Let's begin on the surface of our target, the tRNA (adenine(22)-N(1))-methyltransferase TrmK. The patch that the binder covers is built from strands, loops and a little helix. Leucines, isoleucines and a phenylalanine give it a hydrophobic character, while the loops offer polar side chains and backbone groups for hydrogen bonding.

Here is the target: MSKKINFICELIPKIEHNLIIDVGCDHGYLSIKLIENKQSKLVINIDNKKEPLNNAIQNVIRHNYQTQIINILNDGLKNLNQKINFCIPNPNYIVIAGIGTNAIIKILQNDNFSIKETNFILQSEGNINQLKNYLKTNNFEIKNEINKIIKERNFNFILMKKL

And here is the starting binder, a 120-residue nanobody: EVQLVESGGGLVQPGGSLRLSCAASGFTSRIFYMAWFRQAPGKEREFVAESFVFEKEPYGASVVGRFTMSRDDSKNTVYLQMNSLRAEDTAVYYCAALVFVRRREVETYWGQGTLVTVSS

Numbering runs sequentially along each chain, with no antibody scheme. Every structure and every change in binding is computed, not measured in the lab. Each design is made from, and compared with, the best so far, which we call the parent sequence.

## Design 1: L98T+R103G

For L98T+R103G, the predicted verdict is beneficial. In CDR3, Leu98 rests against the target's Thr67 and Ile70. Its replacement, threonine, touches target Leu42 and hydrogen-bonds to the Thr67 backbone. Binder position 103 makes no lasting contact before or after. The new bond is a plausible explanation, but we cannot separate the substitutions, and both go forward.

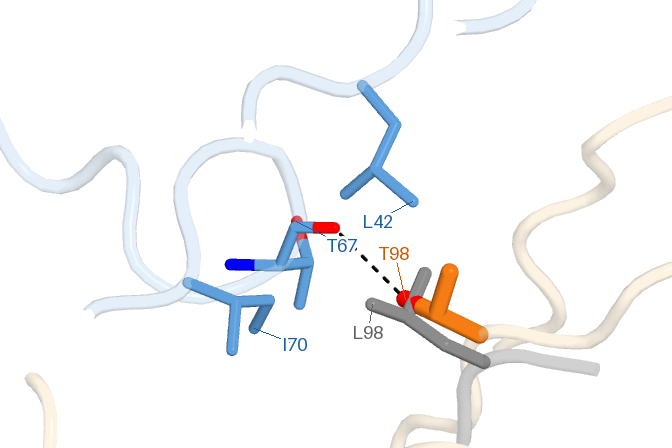
L98T beside target Leu42, Thr67 and Ile70, with the old side chain gray, the new one orange and the target's residues blue. In every panel, a dashed line is a polar contact in that particular model; a bond that most other predictions lack is treated as absent in the text.

## Design 2: R30Y+E105D

Compared with the parent sequence, the binder carrying R30Y+E105D shows a large loss of predicted affinity. Arg30, in CDR1, hydrogen-bonds to the backbone of target Asn85 and leans on Phe86, while Glu105, in CDR3, forms a salt bridge with target Lys41. Tyrosine removes a charge and aspartate shortens the reach, so either could be responsible. The variant cannot be placed reliably on the target, and we keep the parent.

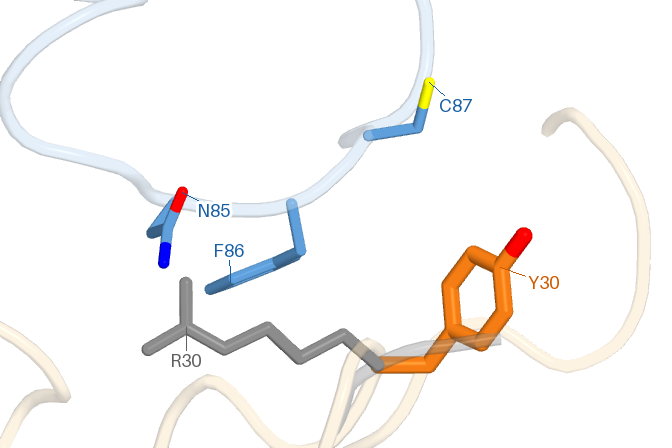
R30Y with target Asn85, Phe86 and Cys87.

## Design 3: T108V

With T108V, computed affinity improves over the parent sequence. This CDR3 position lies against target Thr67 in both versions. Valine has nearly the shape of threonine, with a methyl in place of the hydroxyl, so it may be easier to bury there. Val108 is carried forward.

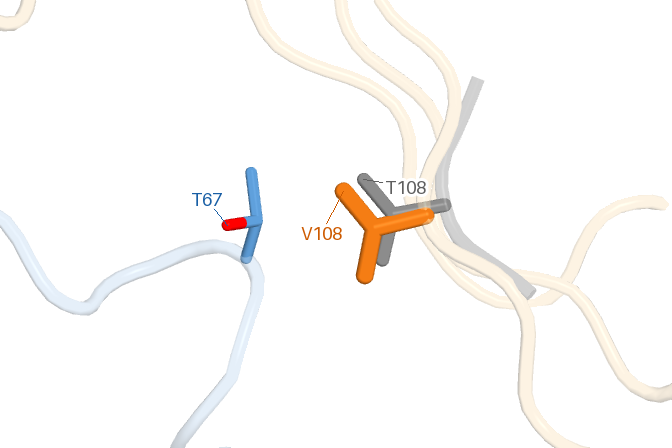
T108V next to target Thr67.

## Design 4: F100L

The F100L variant shows far poorer predicted binding. The ring of Phe100, in CDR3, sits among target Leu42, Phe86 and Pro89. Leucine keeps Pro89 and finds Ile88, but gives up Leu42 and Phe86. The binder's Phe32 and Val53 also lose Phe86, and Arg30 loses its bond to target Asn85. Hydrophobicity alone seems insufficient here, and Phe100 stays.

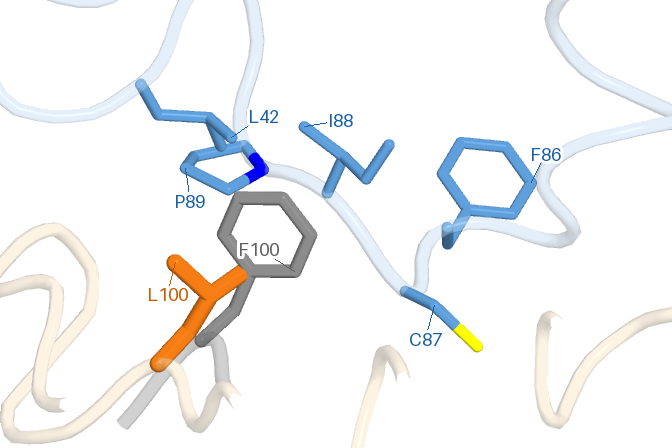
F100L among target Leu42, Phe86, Ile88 and Pro89.

## Design 5: R104Q+V106P

For R104Q+V106P, the computed verdict is essentially inconsequential. In the parent, these CDR3 residues hydrogen-bond through their backbones to target Asn18. Those bonds disappear, and Gln104 only grazes target Asn18 and Pro89. Proline, however, preserves valine's packing against target Asn18, Lys41 and Leu42, which suggests the bonds are dispensable. With no gain, the parent sequence stands.

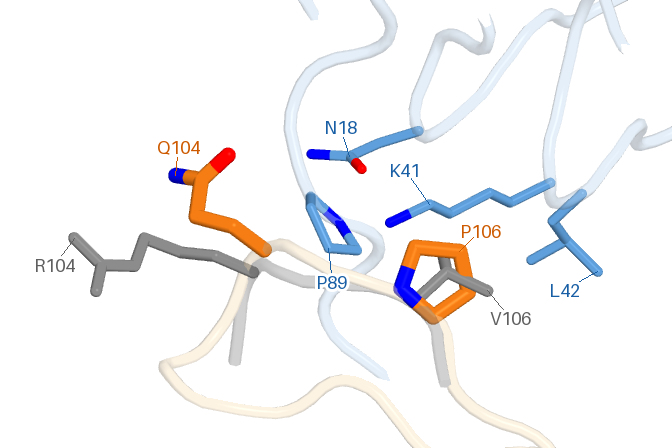
R104Q+V106P with target Asn18, Lys41, Leu42 and Pro89.

## Design 6: V106D

Relative to the parent sequence, V106D brings a large loss of expected affinity. Val106 nestles against target Asn18, Lys41 and Leu42, and no trustworthy arrangement emerges for the aspartate variant. You might expect the lysine to welcome an acid, but the cost of burying a charge beside leucine probably dominates. That fits the tolerance of nonpolar proline. We keep valine.

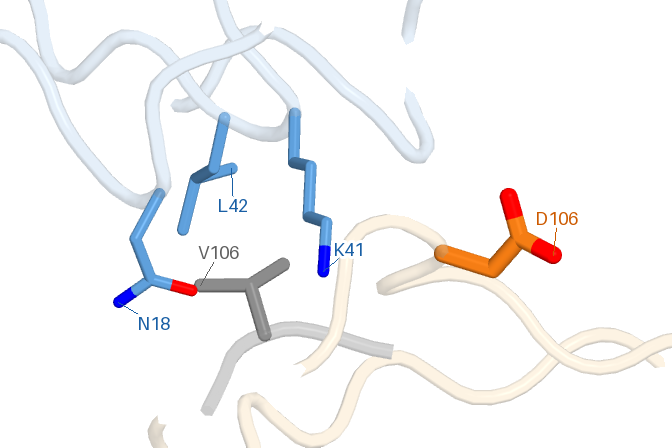
V106D laid onto the parent's pose, near target Asn18, Lys41 and Leu42.

## Design 7: S29R+F52V

With S29R+F52V, predicted affinity rises above that of the parent sequence. Position 29, in CDR1, has no stable contact either way. In CDR2, valine keeps phenylalanine's contact with target Ile70. Meanwhile, binder Phe32 gains target Leu42 and Ile88, and binder Pro58 meets Ile57, although the backbone bonds to target Asn18 and Thr98's contact with Leu42 are lost. A smaller residue at 52 may let the binder settle differently, but neither substitution is tested alone. Both are kept.

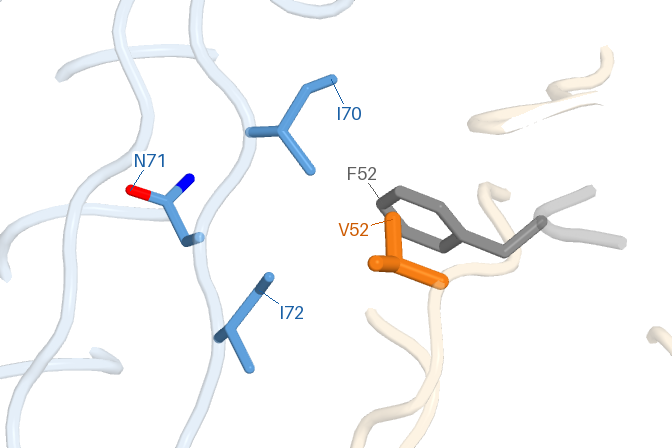
F52V beside target Ile70, Asn71 and Ile72.

## Design 8: F32Y

The F32Y variant shows much poorer modelled binding. Phe32, in CDR1, is surrounded by target Leu42, Ile44, Ile70, Phe86 and Ile88. Tyrosine retains Leu42 and Ile70 and picks up Cys87, but loses the rest, and binder Thr98 loses its bond to target Thr67. The added hydroxyl is probably unwelcome in so greasy a pocket. Phenylalanine remains.

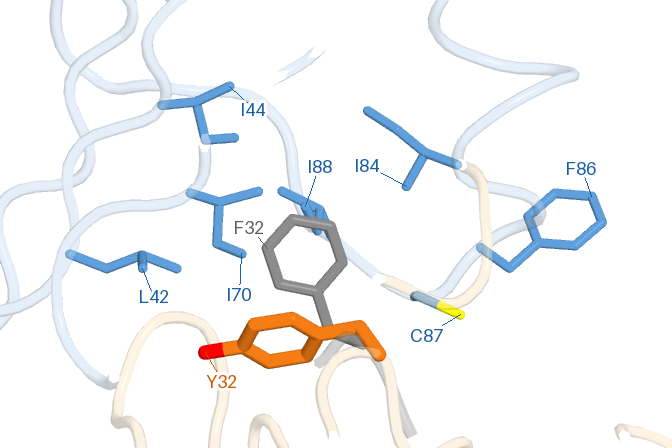
F32Y among target Leu42, Ile44, Ile70, Phe86, Cys87 and Ile88.

## Design 9: P58T

For P58T, the predicted effect is beneficial. Pro58, in CDR2, rests on target Ile57, which threonine merely brushes. Elsewhere, binder Phe32 gains target Ile72, and binder Arg104 loses Pro91. Removing proline may relax the backbone, but the contacts do not clearly explain the gain. Thr58 joins the parent sequence.

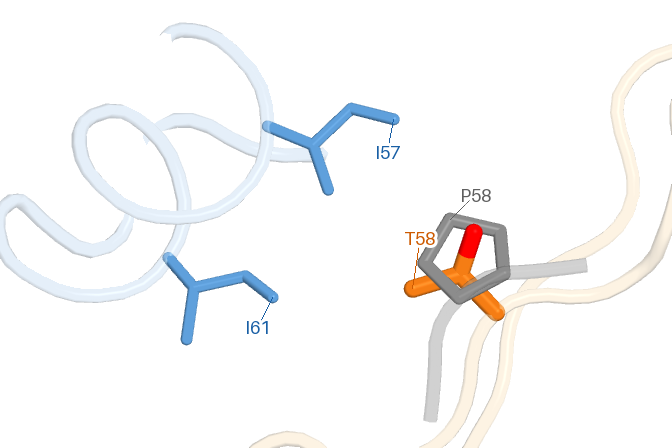
P58T near target Ile57 and Ile61.

## Design 10: I31P

Against the parent sequence, the binder carrying I31P shows a steep drop in computed affinity. Ile31 only skims target Phe86, and proline makes no lasting contact. But consider its CDR1 neighbours: Arg30 loses its bond to target Asn85, and Phe32 loses target Ile44 and Ile72 while gaining Cys87. Proline likely distorts the loop that presents them, so we leave it behind.

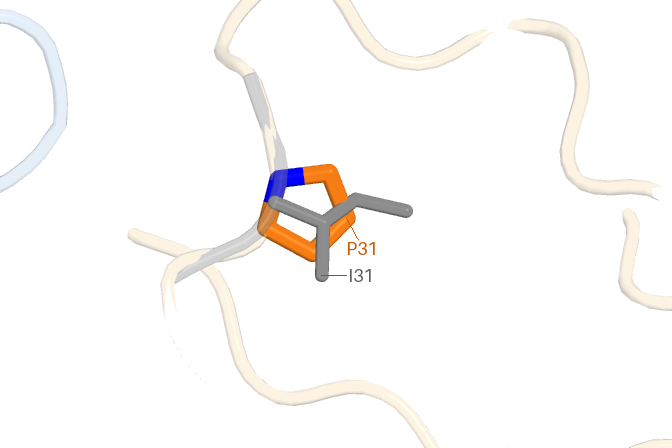
I31P, with no target residue close enough to be drawn.

## Design 11: F100N

With F100N, predicted affinity falls far below that of the parent sequence. Phe100 now contacts target Leu19, Leu42, Phe86 and Pro89, whereas asparagine reaches only Ile88 and Pro89. Binder Phe32 also loses Leu42 and Phe86. A polar amide thus behaves much as leucine does, pointing to the missing ring as the common cause. The parent is unchanged.

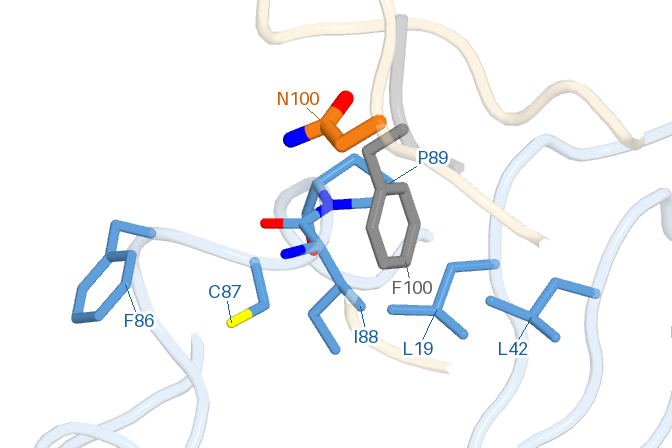
F100N with target Leu19, Leu42, Phe86, Ile88 and Pro89.

## Design 12: R30W+R104N

The R30W+R104N variant shows poorer predicted binding. Trp30 lies against target Asn85 and Phe86 but lacks arginine's bond to the Asn85 backbone. Asn104 preserves the hydrogen bonds that Arg104 now makes to target Asn92 and the Asn90 backbone. That casts suspicion on position 30, though each substitution removes a positive charge and neither is isolated. We adopt neither.

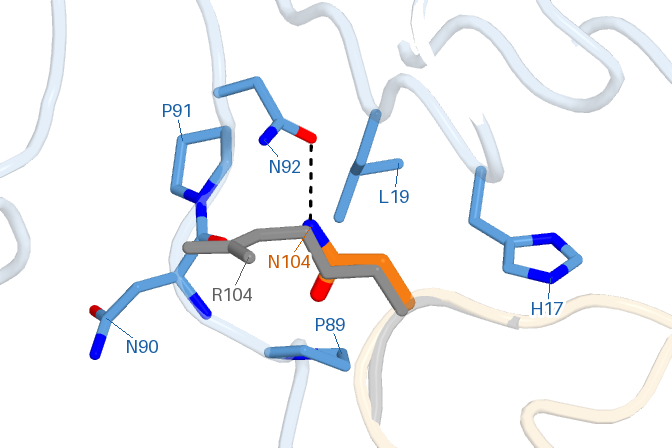
R104N near target His17, Leu19, Pro89, Asn90 and Asn92.

## Design 13: E50D+F54D

For E50D+F54D, the computed verdict is strongly detrimental. In CDR2, Glu50 just brushes target Ile57 and Gln66, and Phe54 has no persistent contact in this parent. Neither aspartate engages the target, yet the binder shifts, with Phe32 losing target Leu42 and Ile44, and Val53 losing target Ile84. Direct contacts do not explain that movement. We stay with the parent sequence.

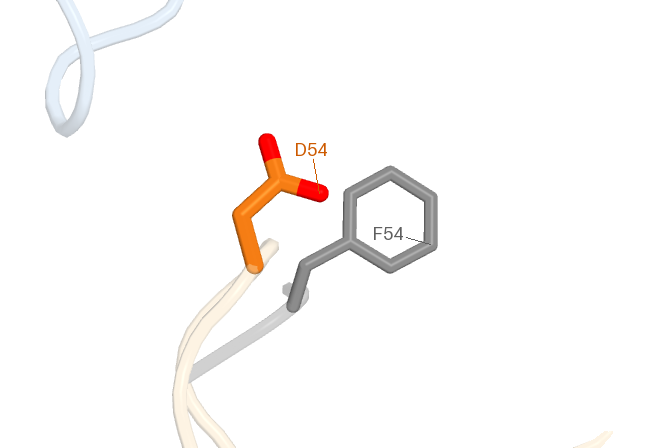
F54D, with the old binder laid onto the new pose and no target residue near enough to draw.

## Design 14: F32N+F100S

In comparison to the parent sequence, F32N+F100S shows a severe loss of predicted affinity. These binder rings share target Leu42 and Phe86, and together cover much of the hydrophobic patch. Small polar side chains presumably cannot fill that space, although the variant has no dependable placement to inspect. Both phenylalanines stay.

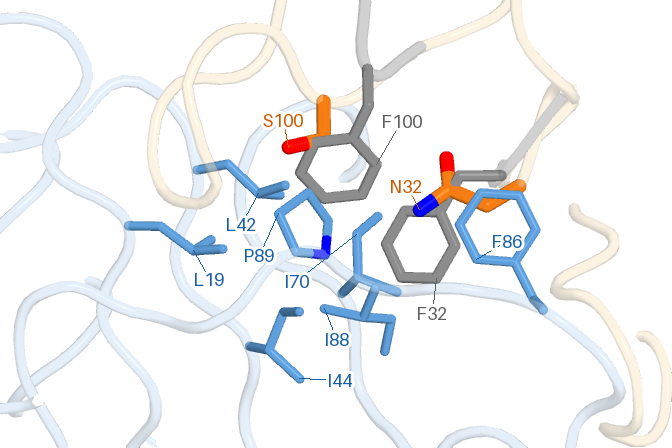
F32N+F100S laid onto the parent's pose, among target residues including Leu42, Ile70, Phe86 and Pro89.

## Design 15: T58S+F100Y

With T58S+F100Y, expected affinity is greatly diminished versus the parent sequence. Ser58 gives up a faint contact with target Ile57. Tyr100 meets target Cys87, Ile88 and Pro89, leaving Leu19, Leu42 and Phe86, and binder Arg30 lets go of Asn85 and Phe86. This resembles the other replacements at 100, suggesting that even a ring fits poorly once it carries a hydroxyl, though T58S may contribute. Neither is retained.

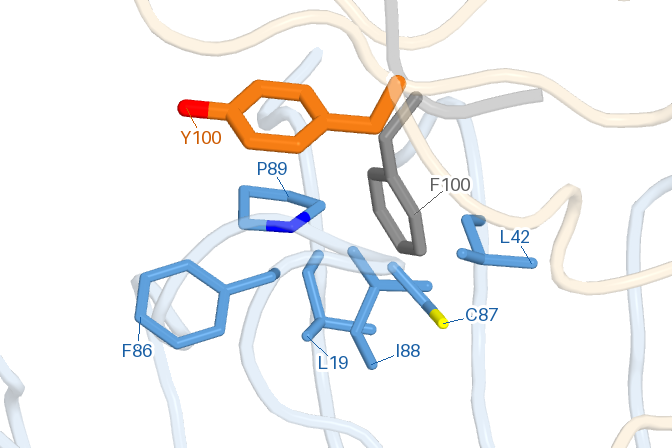
F100Y among target Leu19, Leu42, Phe86, Cys87, Ile88 and Pro89.

## Design 16: F54G+E55Q

The F54G+E55Q variant shows better predicted binding. In CDR2, Phe54 has no settled partner and Glu55 only grazes target Ile84. Afterwards, Gly54 brushes Ile84, while Gln55 lies along target Ile72 and Leu73 and hydrogen-bonds to the Leu73 backbone. Binder Arg30 adds a bond to the Ile84 backbone. Glycine may give the loop the freedom to bring a neutral amide against the strand, but we only see the pair together. Both are kept.

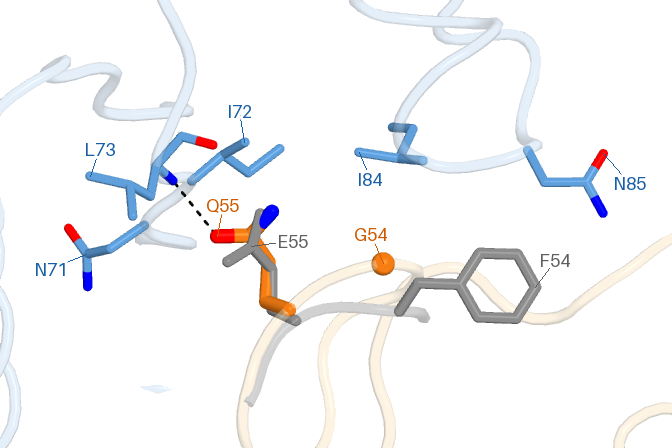
F54G+E55Q beside target Ile72, Leu73 and Ile84.

## What this surface asks for

That design is the best overall, and it is predicted to bind far better than the starting nanobody. It carries S29R+F52V+F54G+E55Q+P58T+L98T+R103G+T108V.

Here is its sequence: EVQLVESGGGLVQPGGSLRLSCAASGFTRRIFYMAWFRQAPGKEREFVAESVVGQKETYGASVVGRFTMSRDDSKNTVYLQMNSLRAEDTAVYYCAATVFVRGREVEVYWGQGTLVTVSS

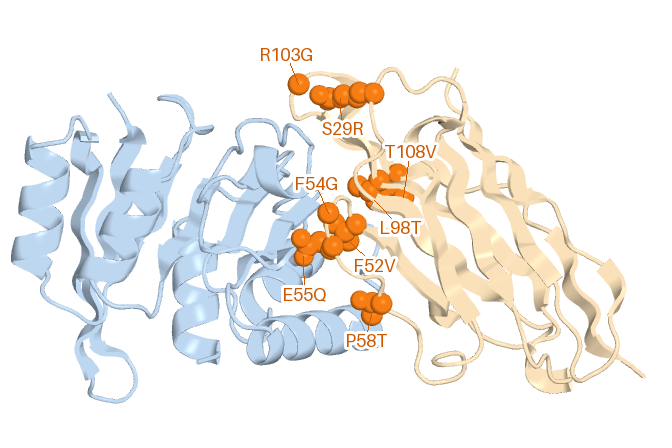
The whole final complex, with the target pale blue, the binder pale orange and the side chains that differ from the start as orange spheres.

Above all, the predictions favor phenylalanine at binder positions 32 and 100, covering the target's hydrophobic patch around Leu42, Ile70 and Phe86. They favor compact nonpolar side chains around that core, with valine at 52, 106 and 108. The binder's Tyr33, Phe37 and Phe47 gather around target Gln66, though no design tests them.

At the margins, the favored designs hydrogen-bond to the target's backbone: binder Arg30 to Ile84 and Asn85, Gln55 to Leu73, Thr98 to Thr67, and Arg104 to Naming90 and Pro91. Those preferences are less certain, because they come from paired substitutions. In CDR2, threonine is preferred over proline at 58, and glycine at 54 works alongside Gln55.

Finally, the predictions advise against shrinking either central ring or adding a hydroxyl to it, against proline at 31, and against aspartate at 106 or at 50 and 54 together.